Mutations in a designed minibinder against bacterial 3-dehydroquinate dehydratase

The target was bacterial 3-dehydroquinate dehydratase, an enzyme of the shikimate pathway. The site comprised a strand from Gly122 to Ile125, flanking loops bearing Leu121 and Phe127, a helical face from Gln130 to Val142, and nearby Asn103 and Lys106.

Target sequence: MADIAVIHGPNLNMLGKREPEIYGAMEFDQLNEAIRRMGEQLGHNVQIFQSNHEGAIVDYIQGLSGKSNAIVINPGAFTHTSIAIRDALLAVGIPVIEVHMSNIHKREKFRTKSYICDIALGSIIGFGAQSYLLALAALSGVLGGQKQ

Starting binder sequence: QVIITGDIMEKFLERLKKNGKKELSEEDAKEFKKIIKEKVPDKMGEEFADVMVEMLKEVVREKLNQ

Modelled complex:
Amino acid sequence: MADIAVIHGPNLNMLGKREPEIYGAMEFDQLNEAIRRMGEQLGHNVQIFQSNHEGAIVDYIQGLSGKSNAIVINPGAFTHTSIAIRDALLAVGIPVIEVHMSNIHKREKFRTKSYICDIALGSIIGFGAQSYLLALAALSGVLGGQKQ
Amino acid sequence: QVIITGDIMEKFLERLKKNGKKELSEEDAKEFKKIIKEKVPDKMGEEFADVMVEMLKEVVREKLNQ
């Protein structure tokens, strides 16, 4: 059993209300329910946090020190701009998987740079909601979770 | 450092379509799992690959079993 924090960056709370071609028709509450269900199936405790505010994400990450075993983060647009979130992740030293619902490499060229990808264990990109679920599955192996 | 994208699922599904498959055989599932495990670190690979195989089974049921 592991404590996993799932962090959604800016605008993820609008899922299901805009750009279904990019993000699909699933609503944010449905996404979080799927994340919690997968965590339960894998024997993990999942906490979910969303903010549009860079500083709130930084503060939340700092609060995970000594409490969470891993982080799944979709930093949204802060992926491409936030040294602050990057440094917070480095400071807590908790294993991180970066996720994106859309394939950011097939969008605007300015979305190809990630301040998170080189400090994360890996990035899972373009599977929609499944990007998060795959991240939870990857962490189960990384953390050596045993199913009993 | 490891980046995996949704194209891997789409490409494998297209191969199954070309071969007239309507379900995911054990042989195809093992091949898909091998492909996934080659792209991710060993310590991530087993649980990740199992979830990917289950996703592929569901997509095959929805797209090829019409």
């Amino acid at each position: 059993m592991a404590d996993i924090a799932v962090i959604h960056g800016p605008n993820l709370n609008m899922l299901g209300k805009r750009e279904p071609e990019i993000y699909g028709a699933m609503e944010f509450d449905q996404l979080n329910e799927a994340i919690r269900r997968m965590g339960e199936q894998l024997g993990h405790n999942v906490q979910i946090f969303q903010s549009n505010h860079e500083g709130a994400i930084v503060d939340y990450i700092q609060g995970l020190s000594g409490k969470s075993n891993a982080i799944v983060i979709n930093p949204g647009a802060f992926t491409h701009t936030s040294i602050a979130i990057r440094d917070a992740l480095l400071a807590v030293g908790i294993p991180v998987i970066e996720v994106h619902m859309s394939n950011i490499h097939k969008r605007e060229k300015f979305r190809t740079k990630s301040y998170i990808c080189d400090i994360a264990l890996g990035s899972i990109i373009g599977f929609g909601a499944q990007s998060y679920l795959l991240a939870l599955a990857a962490l189960s192996g990384v953390l050596g979770g045993q199913k009993q | 450092q490891v980046i995996i994208t949704g194209d891997i699922m789409e490409k494998f599904l297209e191969r199954l379509k070309k071969n007239g498959k309507k379900e995911l055989s054990e042989e195809d599932a093992k091949e898909f799992k091998k492909i996934i495990k080659e792209k991710v670190p060993d310590k991530m690979g087993e649980e990740f690959a199992d979830v990917m195989v289950e996703m592929l089974k569901e997509v095959v049921r929805e797209k090829l079993n019409q």

The 66-residue binder paired its first strand with the target strand and laid its third helix against the target helix. Below, residues numbered up to 66 are the binder's unless assigned to the target, and higher numbers are always the target's. All structures and changes in binding were computed, and none was checked experimentally. Each round was compared with the current lead, initially the starting design.

The first round put arginine in place of Ile4 and isoleucine in place of Gly6. Both original residues made backbone hydrogen bonds to the target strand, and Ile4 also lay against Phe127. Predicted binding was severely impaired, and the pair was dropped. No reliable pose emerged, possibly because added charge or bulk disrupted strand pairing.

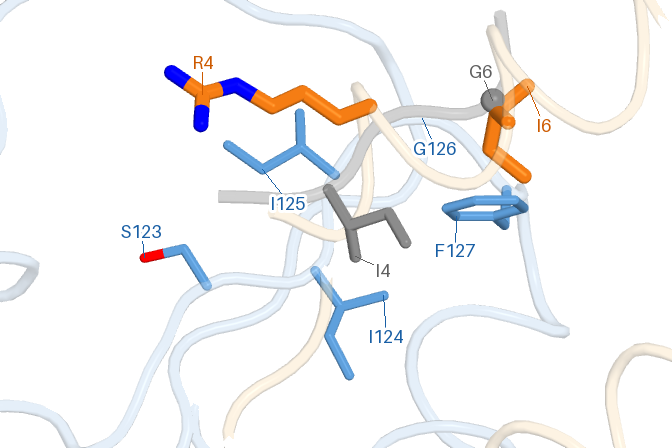
Arginine at 4 and isoleucine at 6, overlaid on the earlier pose near Ser123 to Phe127, with old side chains gray, new ones orange and target residues blue. Dashes in these pictures mark polar contacts in a single prediction; the description keeps to bonds found in a majority of the models.

Next came phenylalanine in place of Met55, which touched Phe127, Gln130 and Leu134. The modelled interface was essentially unchanged, so the starting design stayed. The ring reached only Phe127 and Gln130, apparently an even trade.

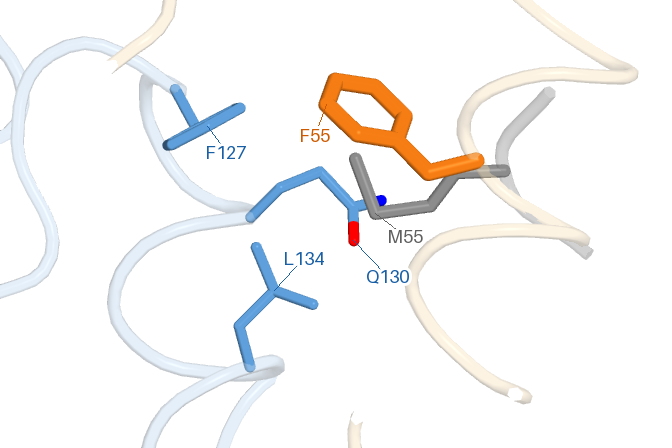
Phenylalanine at 55 with Phe127, Gln130 and Leu134.

The same mutation was then combined with serine in place of Gly6, whose backbone bonded to Ile125. This variant outperformed the starting design in silico and became the current lead. Ser6 kept that bond, added another to Asn103 and rested on Gly126. Since Phe55 alone had been neutral, serine probably supplied the gain.

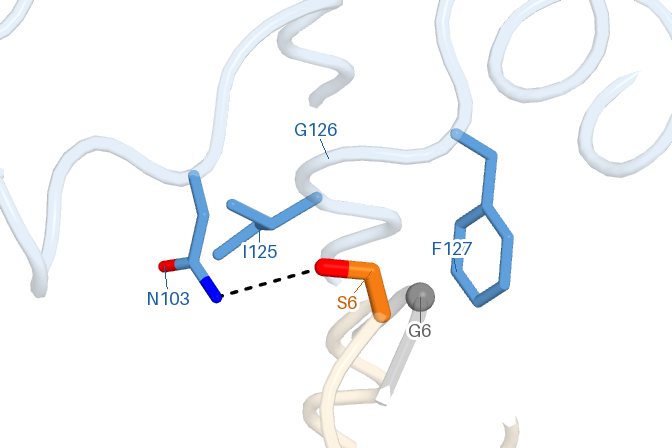
Serine at 6 with Asn103 and Ile125 to Phe127.

The fourth round tested methionine in place of Ile8, which only grazed Phe127. The modelled interaction got weaker, and isoleucine was retained. Met8 made no lasting target contact and Lys43 lost a backbone bond to Val142, suggesting an indirect effect on the binder's shape.

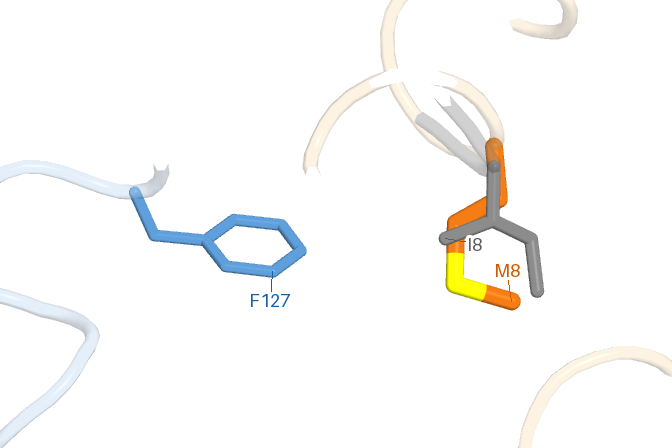
Methionine at 8 with Phe127.

Serine was then tried in place of Phe55, which lay against Phe127 and Gln130. The mutation was predicted to impair binding and was discarded. A new hydrogen bond to Gln130 apparently could not compensate for the loss of a large side chain.

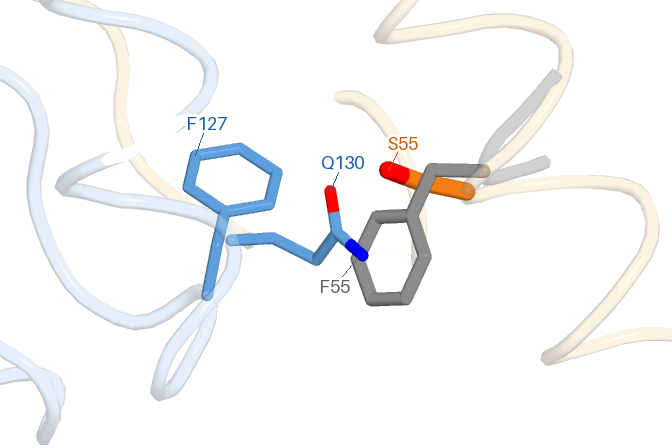
Serine at 55 with Phe127 and Gln130.

The sixth round introduced phenylalanine in place of Val2, whose backbone bonded to Leu121 and Ser123. The modelled interface improved, making this the current lead. Phe2 preserved both bonds and settled against Leu121, Gly122 and Ile124, probably covering hydrophobic surface beyond valine's reach.

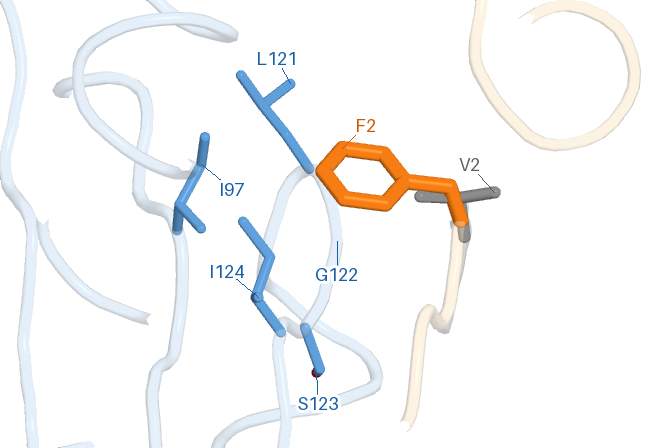
Phenylalanine at 2 with Ile97 and Leu121 to Ile124.

Tryptophan in place of Thr5 was paired with glutamine in place of Ser6. Thr5 touched Ile125, while Ser6 engaged Asn103 and Ile125 to Phe127. The variant underperformed badly in silico and was abandoned. It had no dependable pose, perhaps because one or both larger residues crowded the paired strands.

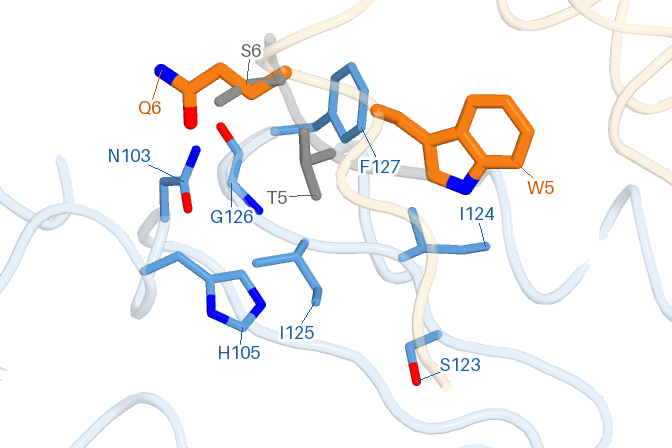
Tryptophan at 5 and glutamine at 6, overlaid on the earlier pose near Asn103, His105 and Ser123 to Phe127.

The eighth round put leucine in place of Phe48, which contacted Ile124, Leu134 and Ala138. This was predicted to improve binding and was carried forward. Leu48 gave up Ile124, but Lys43 now reached Gly141 and Val51 reached the target's Met38. The smaller residue may have let the helices fit together better.

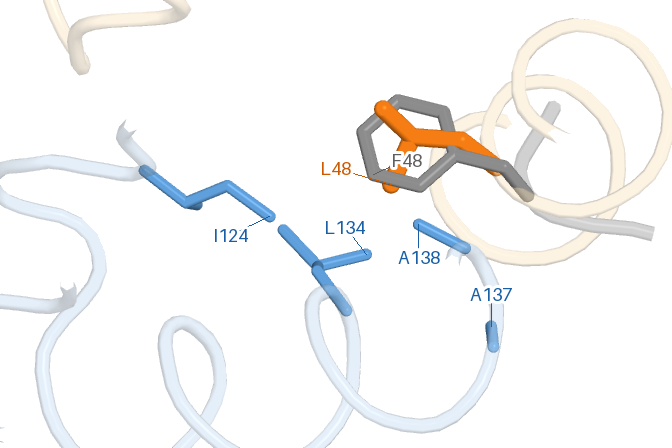
Leucine at 48 with Ile124, Leu134, Ala137 and Ala138.

Next, tyrosine in place of Met44 accompanied tryptophan in place of Glu47. Met44 sat on Ala138 and Val142, whereas Glu47 just brushed Ala137 and Gly141. The modelled interface deteriorated, and neither was kept. Tyr44 added Leu121 and Trp47 spread toward the target's C-terminal tail, but the new Lys43 and Val51 contacts of the previous round vanished. The added bulk may have shifted the helix.

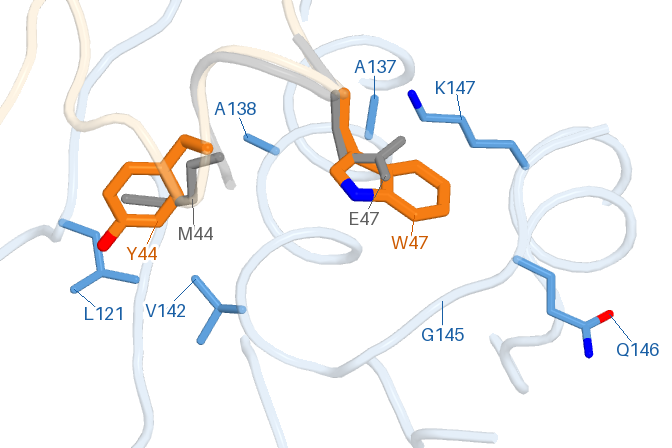
Tyrosine at 44 and tryptophan at 47 with Leu121, Ala137, Ala138, Val142 and Gly145 to Lys147.

The tenth round combined histidine in place of Asp7, a salt-bridge partner of Lys106, with threonine in place of Lys43, which touched Gly141. Predicted binding hardly moved, and the current lead stood. His7 had no persistent contact and Thr43 only skimmed Gly141 and Val142, so neither original interaction seemed essential.

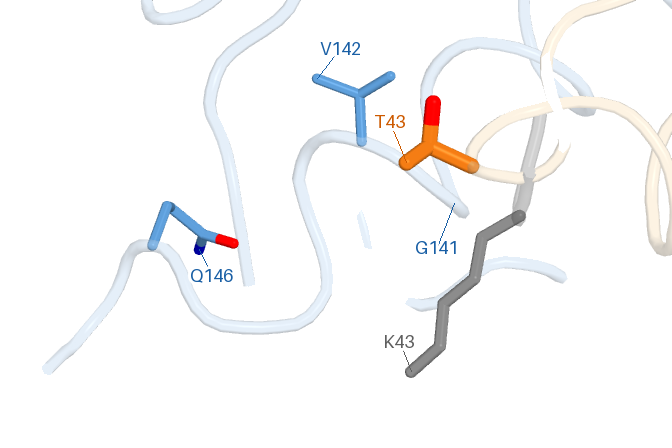
Threonine at 43 with Gly141, Val142 and Gln146.

Asparagine in place of Ile3 was tested with aspartate in place of Ser6. Ile3 lightly touched Ser123 and Ile125, and Ser6 lay along Ile125 to Phe127. The pair performed comparably in silico and was not adopted. Asn3 bonded to Ser123 and Asp6 to Asn103, but such bonds may merely have replaced those made with water.

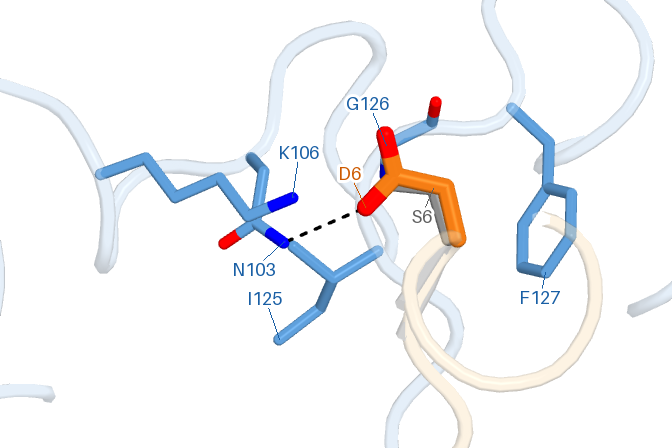
Aspartate at 6 with Asn103, Lys106 and Ile125 to Phe127.

The twelfth round used tyrosine in place of Glu10, also salt-bridged to Lys106, and isoleucine in place of Glu47, at the fringe of Ala137 and Gly141. The modelled interaction was about as strong as before, leaving the current lead unchanged. Ile47 met Ala137 and Ser140, while Tyr10 and Val51 lost contacts, so gains and losses may have cancelled.

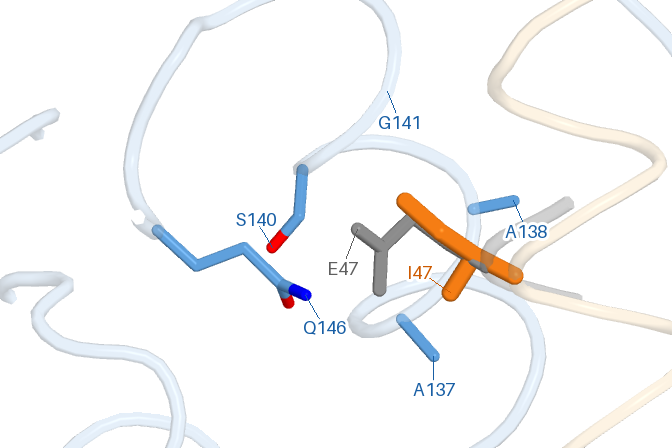
Isoleucine at 47 with Ala137, Ala138, Ser140, Gly141 and Gln146.

Tyrosine was then tried in place of Phe2, whose ring lay on Leu121, Gly122 and Ile124. The modelled interface deteriorated sharply, and phenylalanine stayed. Tyr2 kept the backbone bonds but lost Ile124, plausibly because its hydroxyl could not be accommodated in these nonpolar surroundings.

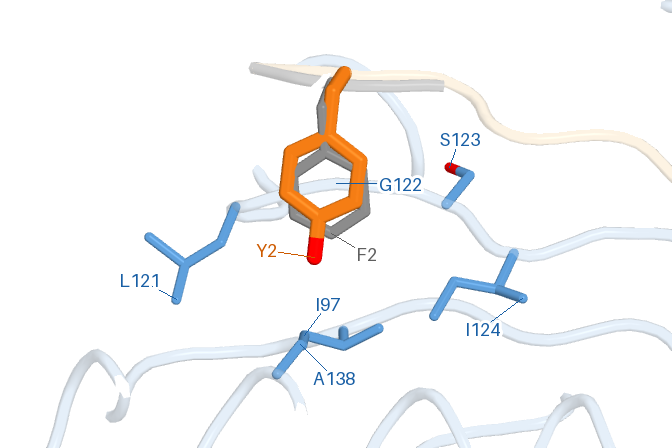
Tyrosine at 2 with Ile97, Leu121 to Ile124 and Ala138.

The fourteenth round put glycine in place of Met44, which covered Ala138 and Val142. The variant underperformed in silico and was set aside. Gly44 made only glancing contacts, and probably both left a hydrophobic gap and loosened the helix.

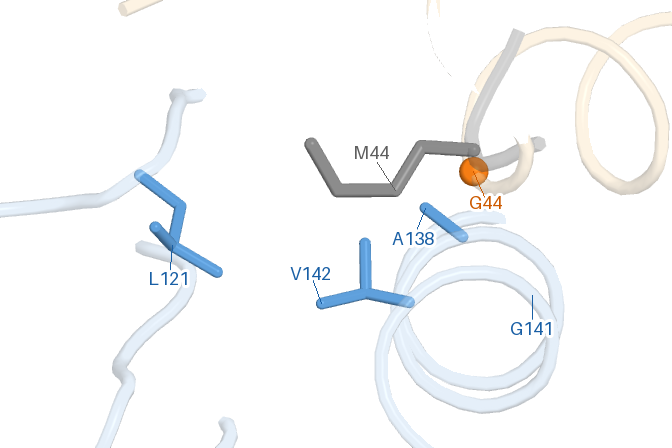
Glycine at 44 with Leu121, Ala138, Gly141 and Val142.

Leucine in place of Glu10, which paired with Lys106, came with tyrosine in place of Phe55, which touched Phe127 and Gln130. Predicted binding held steady, and neither was adopted. Leu10 formed no stable contact and Tyr55 retained only Gln130, suggesting that this salt bridge was dispensable and that position 55 accepted various large residues.

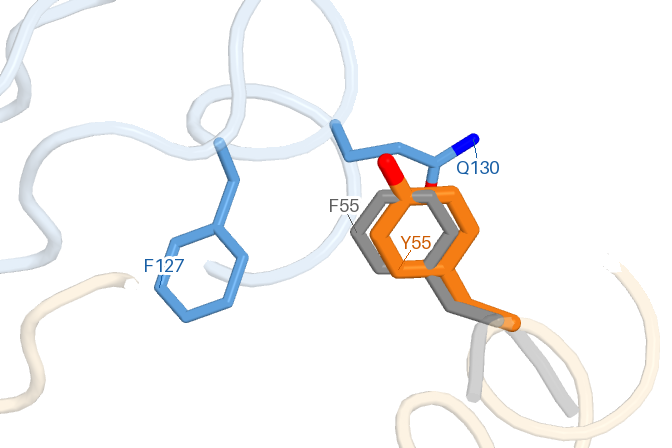
Tyrosine at 55 with Phe127 and Gln130.

The sixteenth round introduced proline in place of Gln1 and alanine in place of Met52. Gln1 bonded to the backbone of Asp118 and Ala120, and Met52 contacted Phe127 and Leu134. The modelled interaction got stronger, and the variant became the current lead. Pro1 simply rested on Asp118 and Ala52 scarcely reached Leu134, while Phe2 gained Ile97 and Asp7 bonded to Asn103. The binder may have settled differently, though neither mutation could be credited alone.

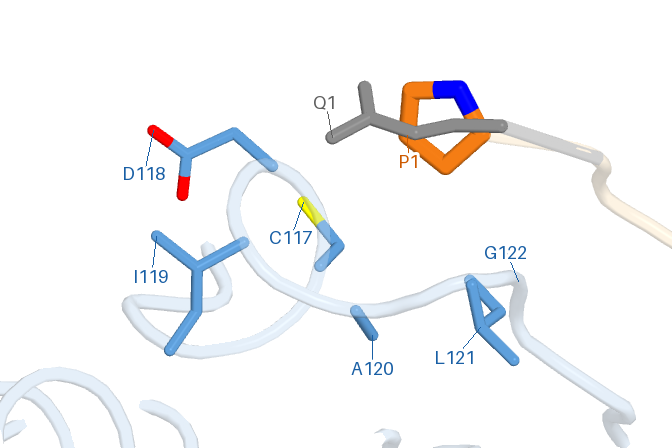
Proline at 1 with Cys117 to Gly122.

Alanine was next tried in place of Ser6, which bonded to the backbone of Ile125 and Gly126. It roughly matched the current lead in silico, and serine remained. Ala6 lost the Gly126 bond but kept the Ile125 bond and the packing on Gly126 and Phe127, implying that a compact side chain mattered more than the hydroxyl.

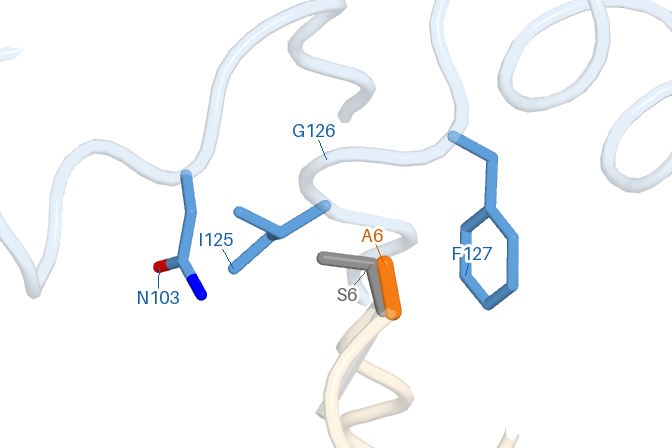
Alanine at 6 with Asn103 and Ile125 to Phe127.

The eighteenth round put histidine in place of Leu48, which sat on Leu134 and Ala138. This was predicted to impair binding greatly and was rejected. His48 kept both contacts, added Ala137 and bonded to the backbone of Leu134, but burying a polar ring probably cost more than these returned.

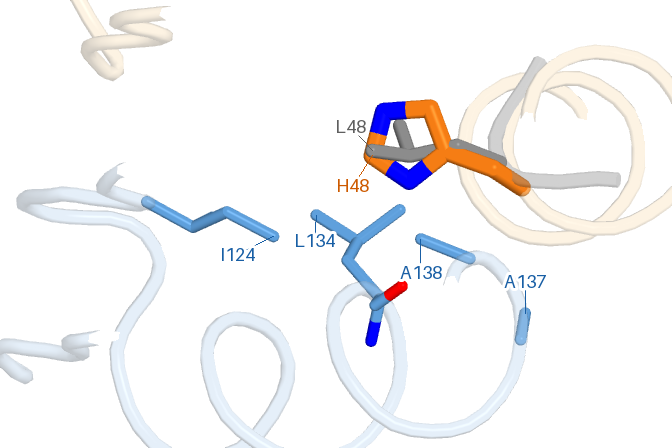
Histidine at 48 with Ile124, Leu134, Ala137 and Ala138.

The best design was the one from round sixteen, carrying Pro1, Phe2, Ser6, Leu48, Ala52 and Phe55. Its interface was modelled with confidence, and it far outperformed the starting design in silico.

Final binder sequence: PFIITSDIMEKFLERLKKNGKKELSEEDAKEFKKIIKEKVPDKMGEELADVAVEFLKEVVREKLNQ

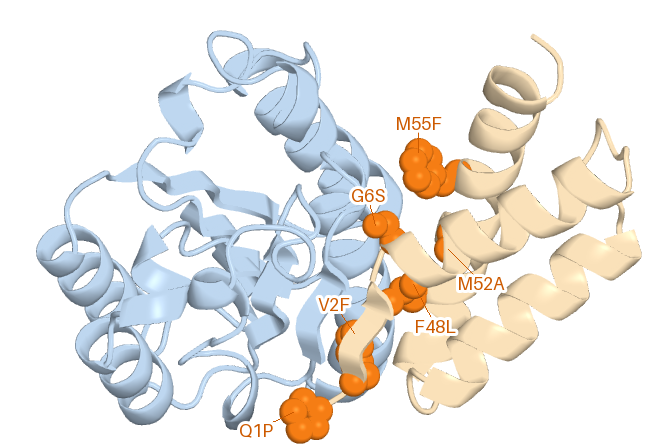
The final complex, with the target pale blue, the binder pale orange and side chains that differ from the start as orange spheres.

Overall, the predictions favored backbone pairing of binder positions 2, 4 and 6 with Leu121, Ser123 and Ile125, supported by well-fitted hydrophobic side chains. They preferred phenylalanine at 2 against Ile97, Leu121 and Ile124, a compact residue at 6, methionine at 44 over Ala138 and Val142, leucine at 48 over Leu134 and Ala138, and a large residue at 55 beside Gln130. Isoleucine was retained at 4 and 8, and proline at 1 with alanine at 52 helped as a pair. Either salt bridge to Lys106 appeared expendable, and extra contacts alone did not ensure a predicted gain. The features to avoid were polar groups at 2 and 48, very small residues at 44 and 55, paired bulky aromatics at 44 and 47, and combinations of larger or charged residues across positions 4 to 6.